The target is a bacterial L-serine dehydratase.

Target sequence: MNVFDIMGPVMVGPSSSHTAGAVKIGYTARKLMREEIKEAKIFLHGSFLLTGKGHGTDKALIAGLLGMMPDDERIPDSFSYAKERGLEYDFAGIELRSAHPNSVLMQLVGEKGNKMEIIASSIGGSSIVINQIDGVEADITAAYPTLVIKNVDKPGHVSMVTSLLSKHSINIATMKIQRDKRGGNAVMIIECDQELPGEVLELLGNAEGVKKVTYINAVEA

Starting binder sequence: GPLTKEEYRALVEDVRQALIEAEKAGRGKFTEEPREDDDSPTIFRLGKRTFTVYLDGVITFEKN

Folding the sequences together gives this model.
């Protein structure tokens, strides 16, 4: 790789790993939160911590949390927009064991009082991974239609979900399950090969023991 | 990313029709909340269940 490969497309705009990826991380966290974010405690790791200020990573994360896309001209003014919308934020450093250098831990509080903690990474170009959601290993890339299902931790939910998806010709690309040790619940994270029709979402929501479903469509335009 | 207005309307209509069919199947009474403006998410209710279709295409379900 020569200087022009690094400097050319990236030099026309911000570094894609530290800026566009950071906006995508914030935006994806907002999609998962599904309410206005009132408070964000943001812990930067590795390269995000050491060089992120020079690339505007802090502004990019806030922009994404406010719902801006990576090409939004308002990103340089994101702190002002956060103040207008009542988003309080704080930045600190963290060392995340075995994490990608461009990683962040975010502890988010929504205006309805719901809380979420995520660990996310910008892994090259503008590609991201949501590594964990509330302590559950997730490895969501936002490249697939994705279901996040919170259900009572009782037998039969995996079989029900997989049978329902199969009956509607939805192929499962990946599936991860983790128990919530504190509450008798489990979280299932499922990446699918097809977008889910409204019928499937309704049937999932009608299933006994399912408390919450969040469906995230693949690939934004 | 944000859906076009046309894409959003199609998504909302898909969900609406699924909930109407669920009502016919006896899974709850279907209602749709009035939207305050074009920037508000669409909110459907089916019995004690709430379905929210956000402008960015995310769909959530919760039981009340």
């Amino acid at each position: 790789m020569n200087v022009f490969d690094i400097m050319g497309p990236v030099m026309v705009g911000p570094s894609s790993s530290h800026t566009a990826g950071a906006v995508k991380i914030g935006y994806t966290a907002r999609k998962l939160m599904r309410e206005e974010i009132k408070e964000a405690k943001i812990f930067l790791h590795g390269s995000f911590l050491l060089t992120g200020k020079g690339h505007g990573t802090d502004k990019a994360l806030i922009a994404g949390l406010l719902g801006m896309m990576p090409d939004d001209e308002r990103i340089p003014d994101s702190f002002s927009y956060a103040k207008e919308r009542g988003l309080e934020y704080d930045f600190a450093g963290i060392e995340l064991r075995s994490a990608h250098p461009n990683s962040v831990l975010m502890q988010l509080v929504g205006e309805k009082g719901n809380k979420m903690e995520i660990i996310a990474s910008s892994i090259g170009g503008s590609s991201i991974v949501i590594n964990q959601i509330d302590g559950v290993e997730a490895d969501i890339t936002a490249a697939y239609p994705t279901l996040v299902i919170k259900n009572v931790d009782k037998p039969g939910h995996v079989s029900m979900v997989t049978s329902l998806l199969s009956k509607h010709s939805i192929n499962i690309a990946t599936m991860k399950i983790q128990r919530d040790k504190r509450g008798g619940n489990a979280v299932m994270i499922i990446e699918c090969d097809q977008e889910l029709p409204g019928e499937v979402l309704e049937l999932l929501g009608n299933a006994e023991g399912v408390k919450k479903v969040t469906y995230i469509n693949a690939v934004e335009a | 990313g944000p859906l076009t207005k046309e894409e959003y309307r199609a998504l909302v209509e898909d969900v609406r029709q699924a909930l109407i069919e669920a009502e016919k199947a006896g899974r709850g009474k279907f209602t749709e909340e009035p939207r305050e403006d074009d920037d508000s998410p669409t909110i459907f209710r089916l019995g004690k269940r709430t379905f929210t279709v956000y402008l960015d295409g995310v769909i959530t379900f919760e039981k009340n």

All structures and binding outcomes described here were predicted by computation, and none was measured.

## Variant 1: T60Y

T60Y put a large aromatic side chain on strand 4 of the binder. The starting design, which served as the first parent sequence, could not be placed reliably on the target, so T60 had no assignable partners. Predicted binding was reduced. The tyrosine gave the binder no definite position either, and it was not kept.

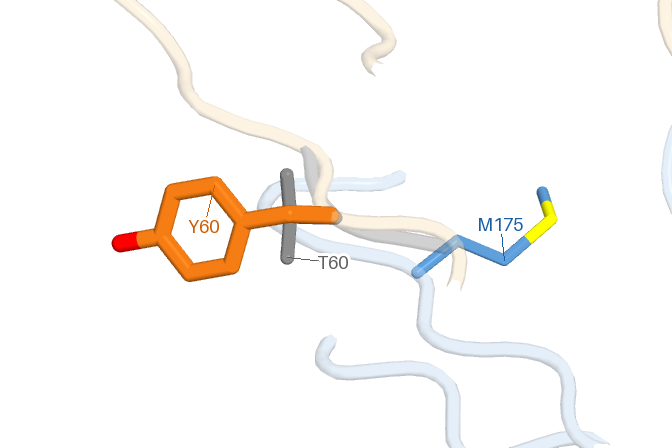
T60Y near target M175, with the parent overlaid on the variant's pose, the old side chain in gray, the new one in orange and the target residue in blue. Here and below, any dashes link polar atoms that lie close in one sampled model; a bond that most other predictions lack is treated as absent in the text.

## Variant 2: R49H/K63L

R49H/K63L replaced basic residues on binder strands 3 and 4, neither with established contacts, with histidine and leucine. The modelled interaction got weaker, and the parent sequence stayed. The binder's placement was still uncertain, and the effects of the two mutations could not be separated.

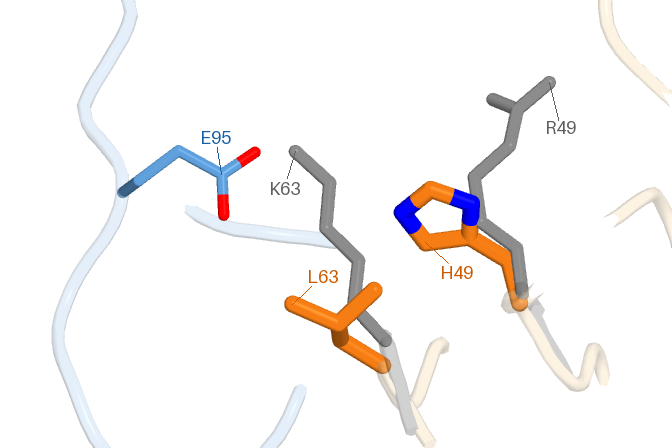
R49H/K63L near target E95, with the parent overlaid on the variant's pose.

## Variant 3: R49K/K63G

At the same binder positions, R49K/K63G preserved the charge at 49 and removed the side chain at 63. Predicted affinity fell, and the pair was dropped. Glycine can destabilize a strand, but there was no dependable interface to support that explanation.

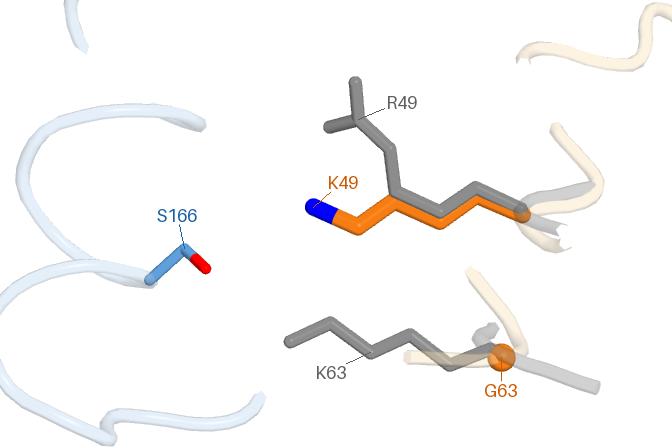
R49K/K63G near target S166, with the parent overlaid on the variant's pose.

## Variant 4: Y54D

Y54D exchanged an aromatic residue on binder strand 3, with no known target partner, for a small acid. The mutation was computed to be unfavorable and was set aside. Neither version docked convincingly, leaving the cause open.

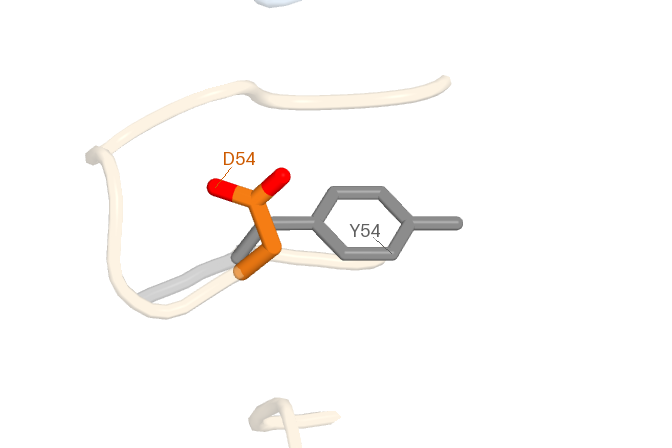
Y54D, with the parent overlaid on the variant's pose and no target residue near enough to draw.

## Variant 5: D56W/V58F

D56W/V58F introduced aromatic rings into a binder loop and the adjoining strand 4, where the original residues had no defined contacts. Predicted binding was reduced, so the parent sequence was retained. The extra hydrophobic surface did not settle the binder on the target.

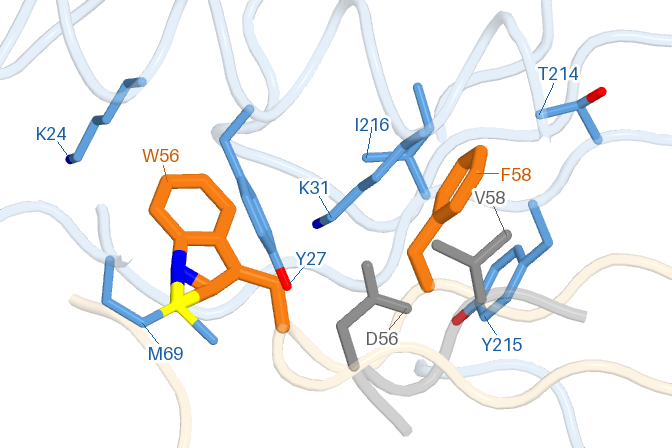
D56W/V58F with target K24, Y27, K31, M69, T214, Y215 and I216.

## Variant 6: R27K

R27K swapped one positive side chain for another in a binder loop whose partners were undetermined. The modelled interaction weakened, and arginine stayed. Lysine offers fewer hydrogen-bonding options, but the complex was too uncertain to tell whether that mattered.

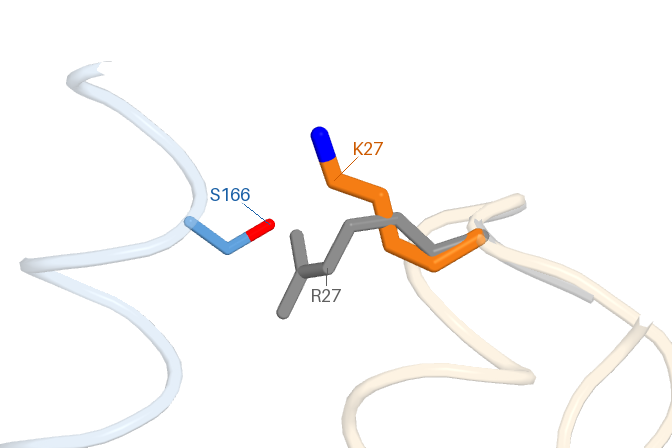
R27K near target S166, with the parent overlaid on the variant's pose.

## Variant 7: E21K/T60D

E21K/T60D reversed a charge on binder helix 1 and added an acid to strand 4. Neither original residue had reliable contacts. Predicted affinity rose sharply, and this variant became the parent sequence.

The binder now adopted a well-defined position. Its K21 formed a salt bridge with target E199, while its D60 lay against target R34, formed a salt bridge with it and hydrogen-bonded to target T214. Complementary charges at two separate sites probably helped fix the orientation, though neither mutation was tested alone.

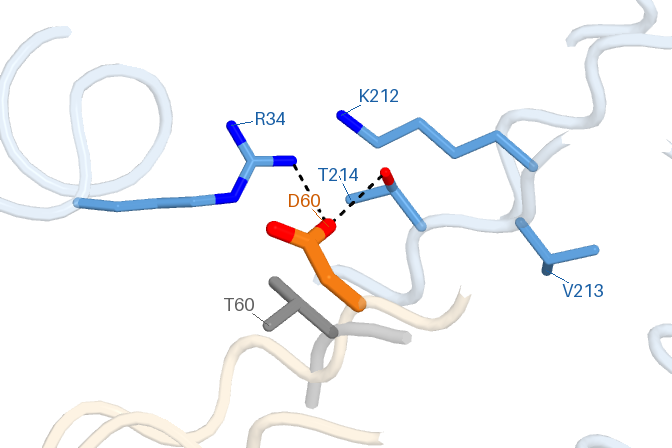
T60D with target R34, K212, V213 and T214.

## Variant 8: F61V

F61V reduced the size of a hydrophobic residue on binder strand 4. The phenylalanine had rested against target G205 and V213 and shared a backbone hydrogen bond with V213. The modelled interaction got stronger, and F61V joined the parent sequence.

Valine kept both the bond and the packing with V213. Elsewhere, binder R49 gained a hydrogen bond to target N206, binder K63 came against that same asparagine, and binder D60 met target K212. A compact, strand-favoring side chain may have let its neighbors sit closer to the target.

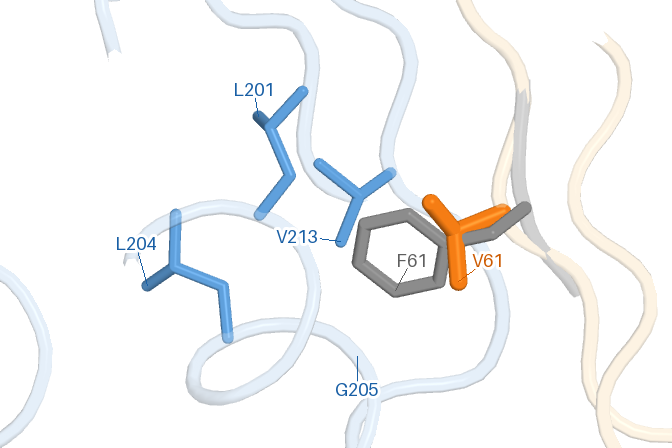
F61V with target L201, L204, G205 and V213.

## Variant 9: P2L/V58D

P2L/V58D changed a binder loop proline that contacted target M69 and a strand 4 valine that lay against target K31 and R34. Predicted binding was essentially unchanged, and the pair was not adopted.

Binder L2 only grazed target Y27. Binder D58 formed salt bridges with target K31 and R34, contacted I216 and hydrogen-bonded to the N217 backbone. Binder D56 traded packing against K31 for a salt bridge, while binder D60 lost its contacts with target K212 and T214. The gains and losses may have cancelled.

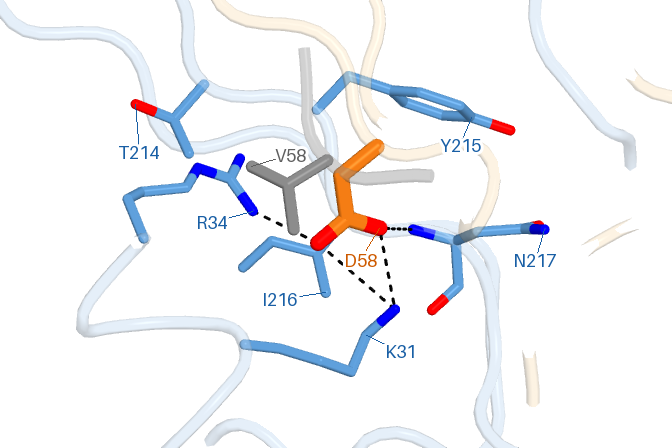
V58D with target K31, R34, T214, Y215, I216 and N217.

## Variant 10: R27I

R27I placed a branched hydrophobic residue in the binder loop where arginine had formed a salt bridge with target E202 and leaned on N206. Predicted affinity fell, leaving the parent sequence in place.

Isoleucine scarcely reached either partner. Binder R49 also lost its salt bridge and hydrogen bond to E202, although it gained a bond to the target G205 backbone, and binder E62 lost its salt bridge with target K212. The long, charged arginine probably supported a wider polar network.

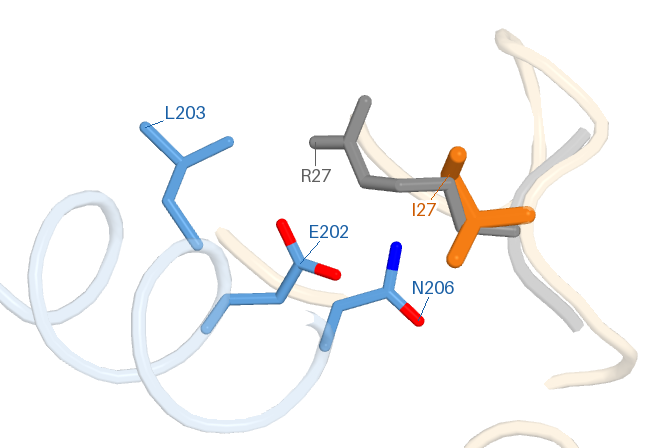
R27I with target E202, L203 and N206.

## Variant 11: L46V

L46V shortened a side chain on binder strand 2 that touched target E202. The mutation was computed to be roughly neutral and was not carried forward. Valine made no persistent target contact, and binder R49 lost its packing against target G205 and its hydrogen bond to N206. These contacts apparently contributed little.

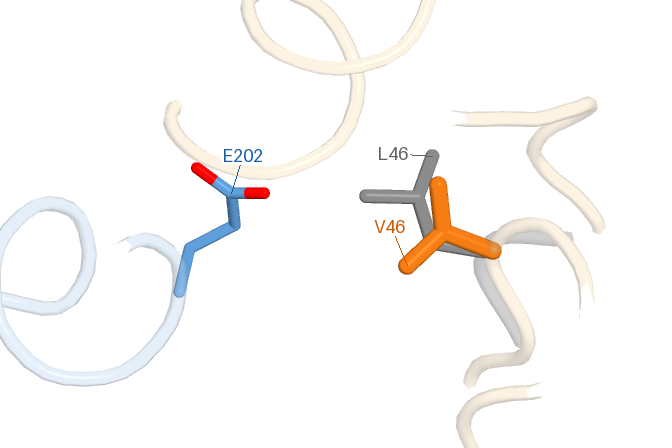
L46V with target E202.

## Variant 12: G57I

G57I added a bulky side chain at the start of binder strand 4, where glycine had lightly brushed target Y215 and N217. Predicted binding was greatly reduced, and the glycine was retained.

The binder no longer had a reliable position on the target. Isoleucine may have been too large for the space, or the turn into the strand may have needed glycine's backbone flexibility. Sparse contacts did not mean that the position was free to vary.

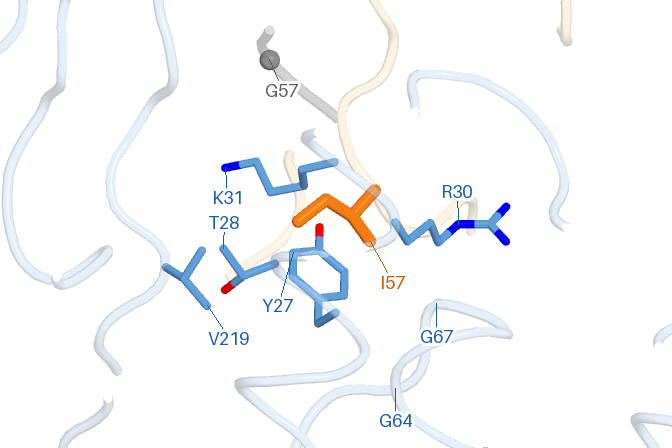
G57I overlaid on the parent's pose, with target Y27, T28, R30, K31, G64, G67 and V219.

## Variant 13: R49M

R49M removed a charge from binder strand 3. The arginine had lain across target E202, G205 and N206, with a salt bridge to E202 and hydrogen bonds to the E202 backbone and N206. Predicted affinity held about level, and the parent sequence stayed.

Methionine still covered G205 and N206 but made none of the polar bonds, and binder R27 lost contact with N206. A long side chain that packs here may therefore be sufficient.

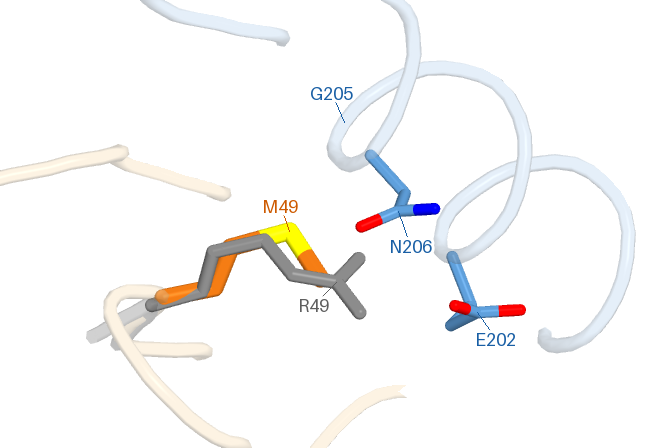
R49M with target E202, G205 and N206.

## Variant 14: A18H/L19E

A18H/L19E altered neighbors on binder helix 1, where alanine sat against target G198 and E199 and leucine against target E202. The combination was computed to be unfavorable and was discarded.

Histidine kept the alanine's partners, whereas glutamate made no lasting contact. Repulsion from the acidic E202 is a plausible cause, but crowding by the histidine could not be excluded.

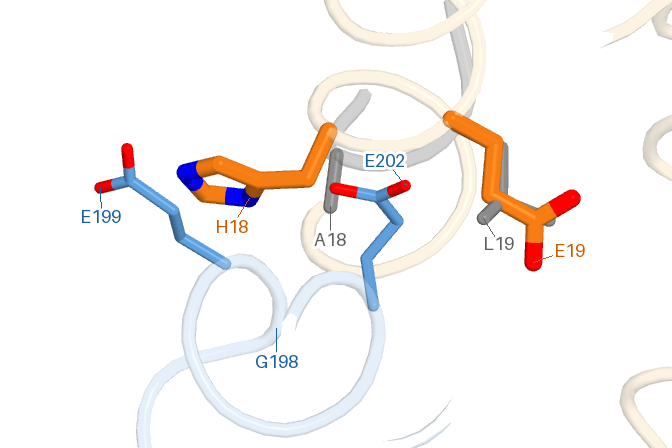
A18H/L19E with target G198, E199 and E202.

## Variant 15: Y54F

Y54F removed the hydroxyl from a binder strand 3 tyrosine that rested on target R34. The modelled interaction was about as strong as before, and the parent sequence was kept. Phenylalanine preserved the contact, suggesting that the ring supplied the packing with little help from the hydroxyl.

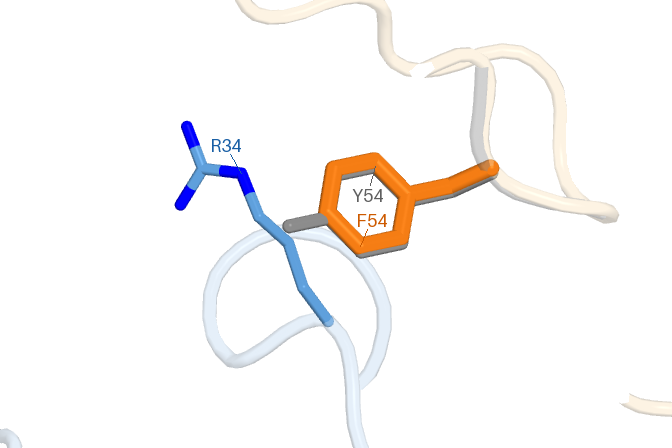
Y54F with target R34.

## The final design and what the predictions favor

The best design overall was variant 8, carrying E21K/T60D/F61V, with predicted binding greatly improved over the start.

Final binder sequence: GPLTKEEYRALVEDVRQALIKAEKAGRGKFTEEPREDDDSPTIFRLGKRTFTVYLDGVIDVEKN

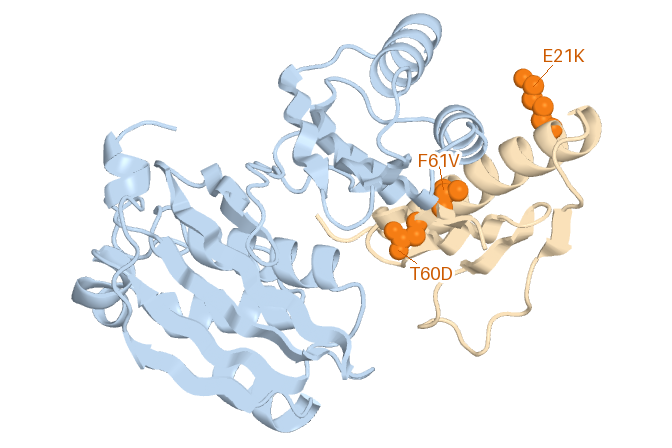
The final complex, with the target in pale blue, the binder in pale orange and the side chains that differ from the start as orange spheres.

The predictions favor a binder whose strand 4 pairs with the target's strand, with backbone hydrogen bonds from binder I59, V61 and K63 to target Y215, V213 and K211, respectively. Compact valine suits position 61 better than phenylalanine. Acidic side chains at binder positions 60 and 62 complement target R34 and K212.

Along the target's acidic helix, the favored charge is positive: binder K21 meets target E199, and binder R27 meets target E202. Binder A18 and L19 supply small and hydrophobic packing surfaces beside them. Other binder positions are more tolerant, accepting valine at 46, methionine at 49 or phenylalanine at 54 with little predicted change.

The predictions argue most strongly against bulk at binder G57. They also disfavor replacing binder R27 with a shorter hydrophobic residue, or introducing histidine and glutamate together at 18 and 19. Extra salt bridges need not raise predicted affinity when existing contacts are lost, so the favored binder matches the target's charges while leaving room for the two strands to pair.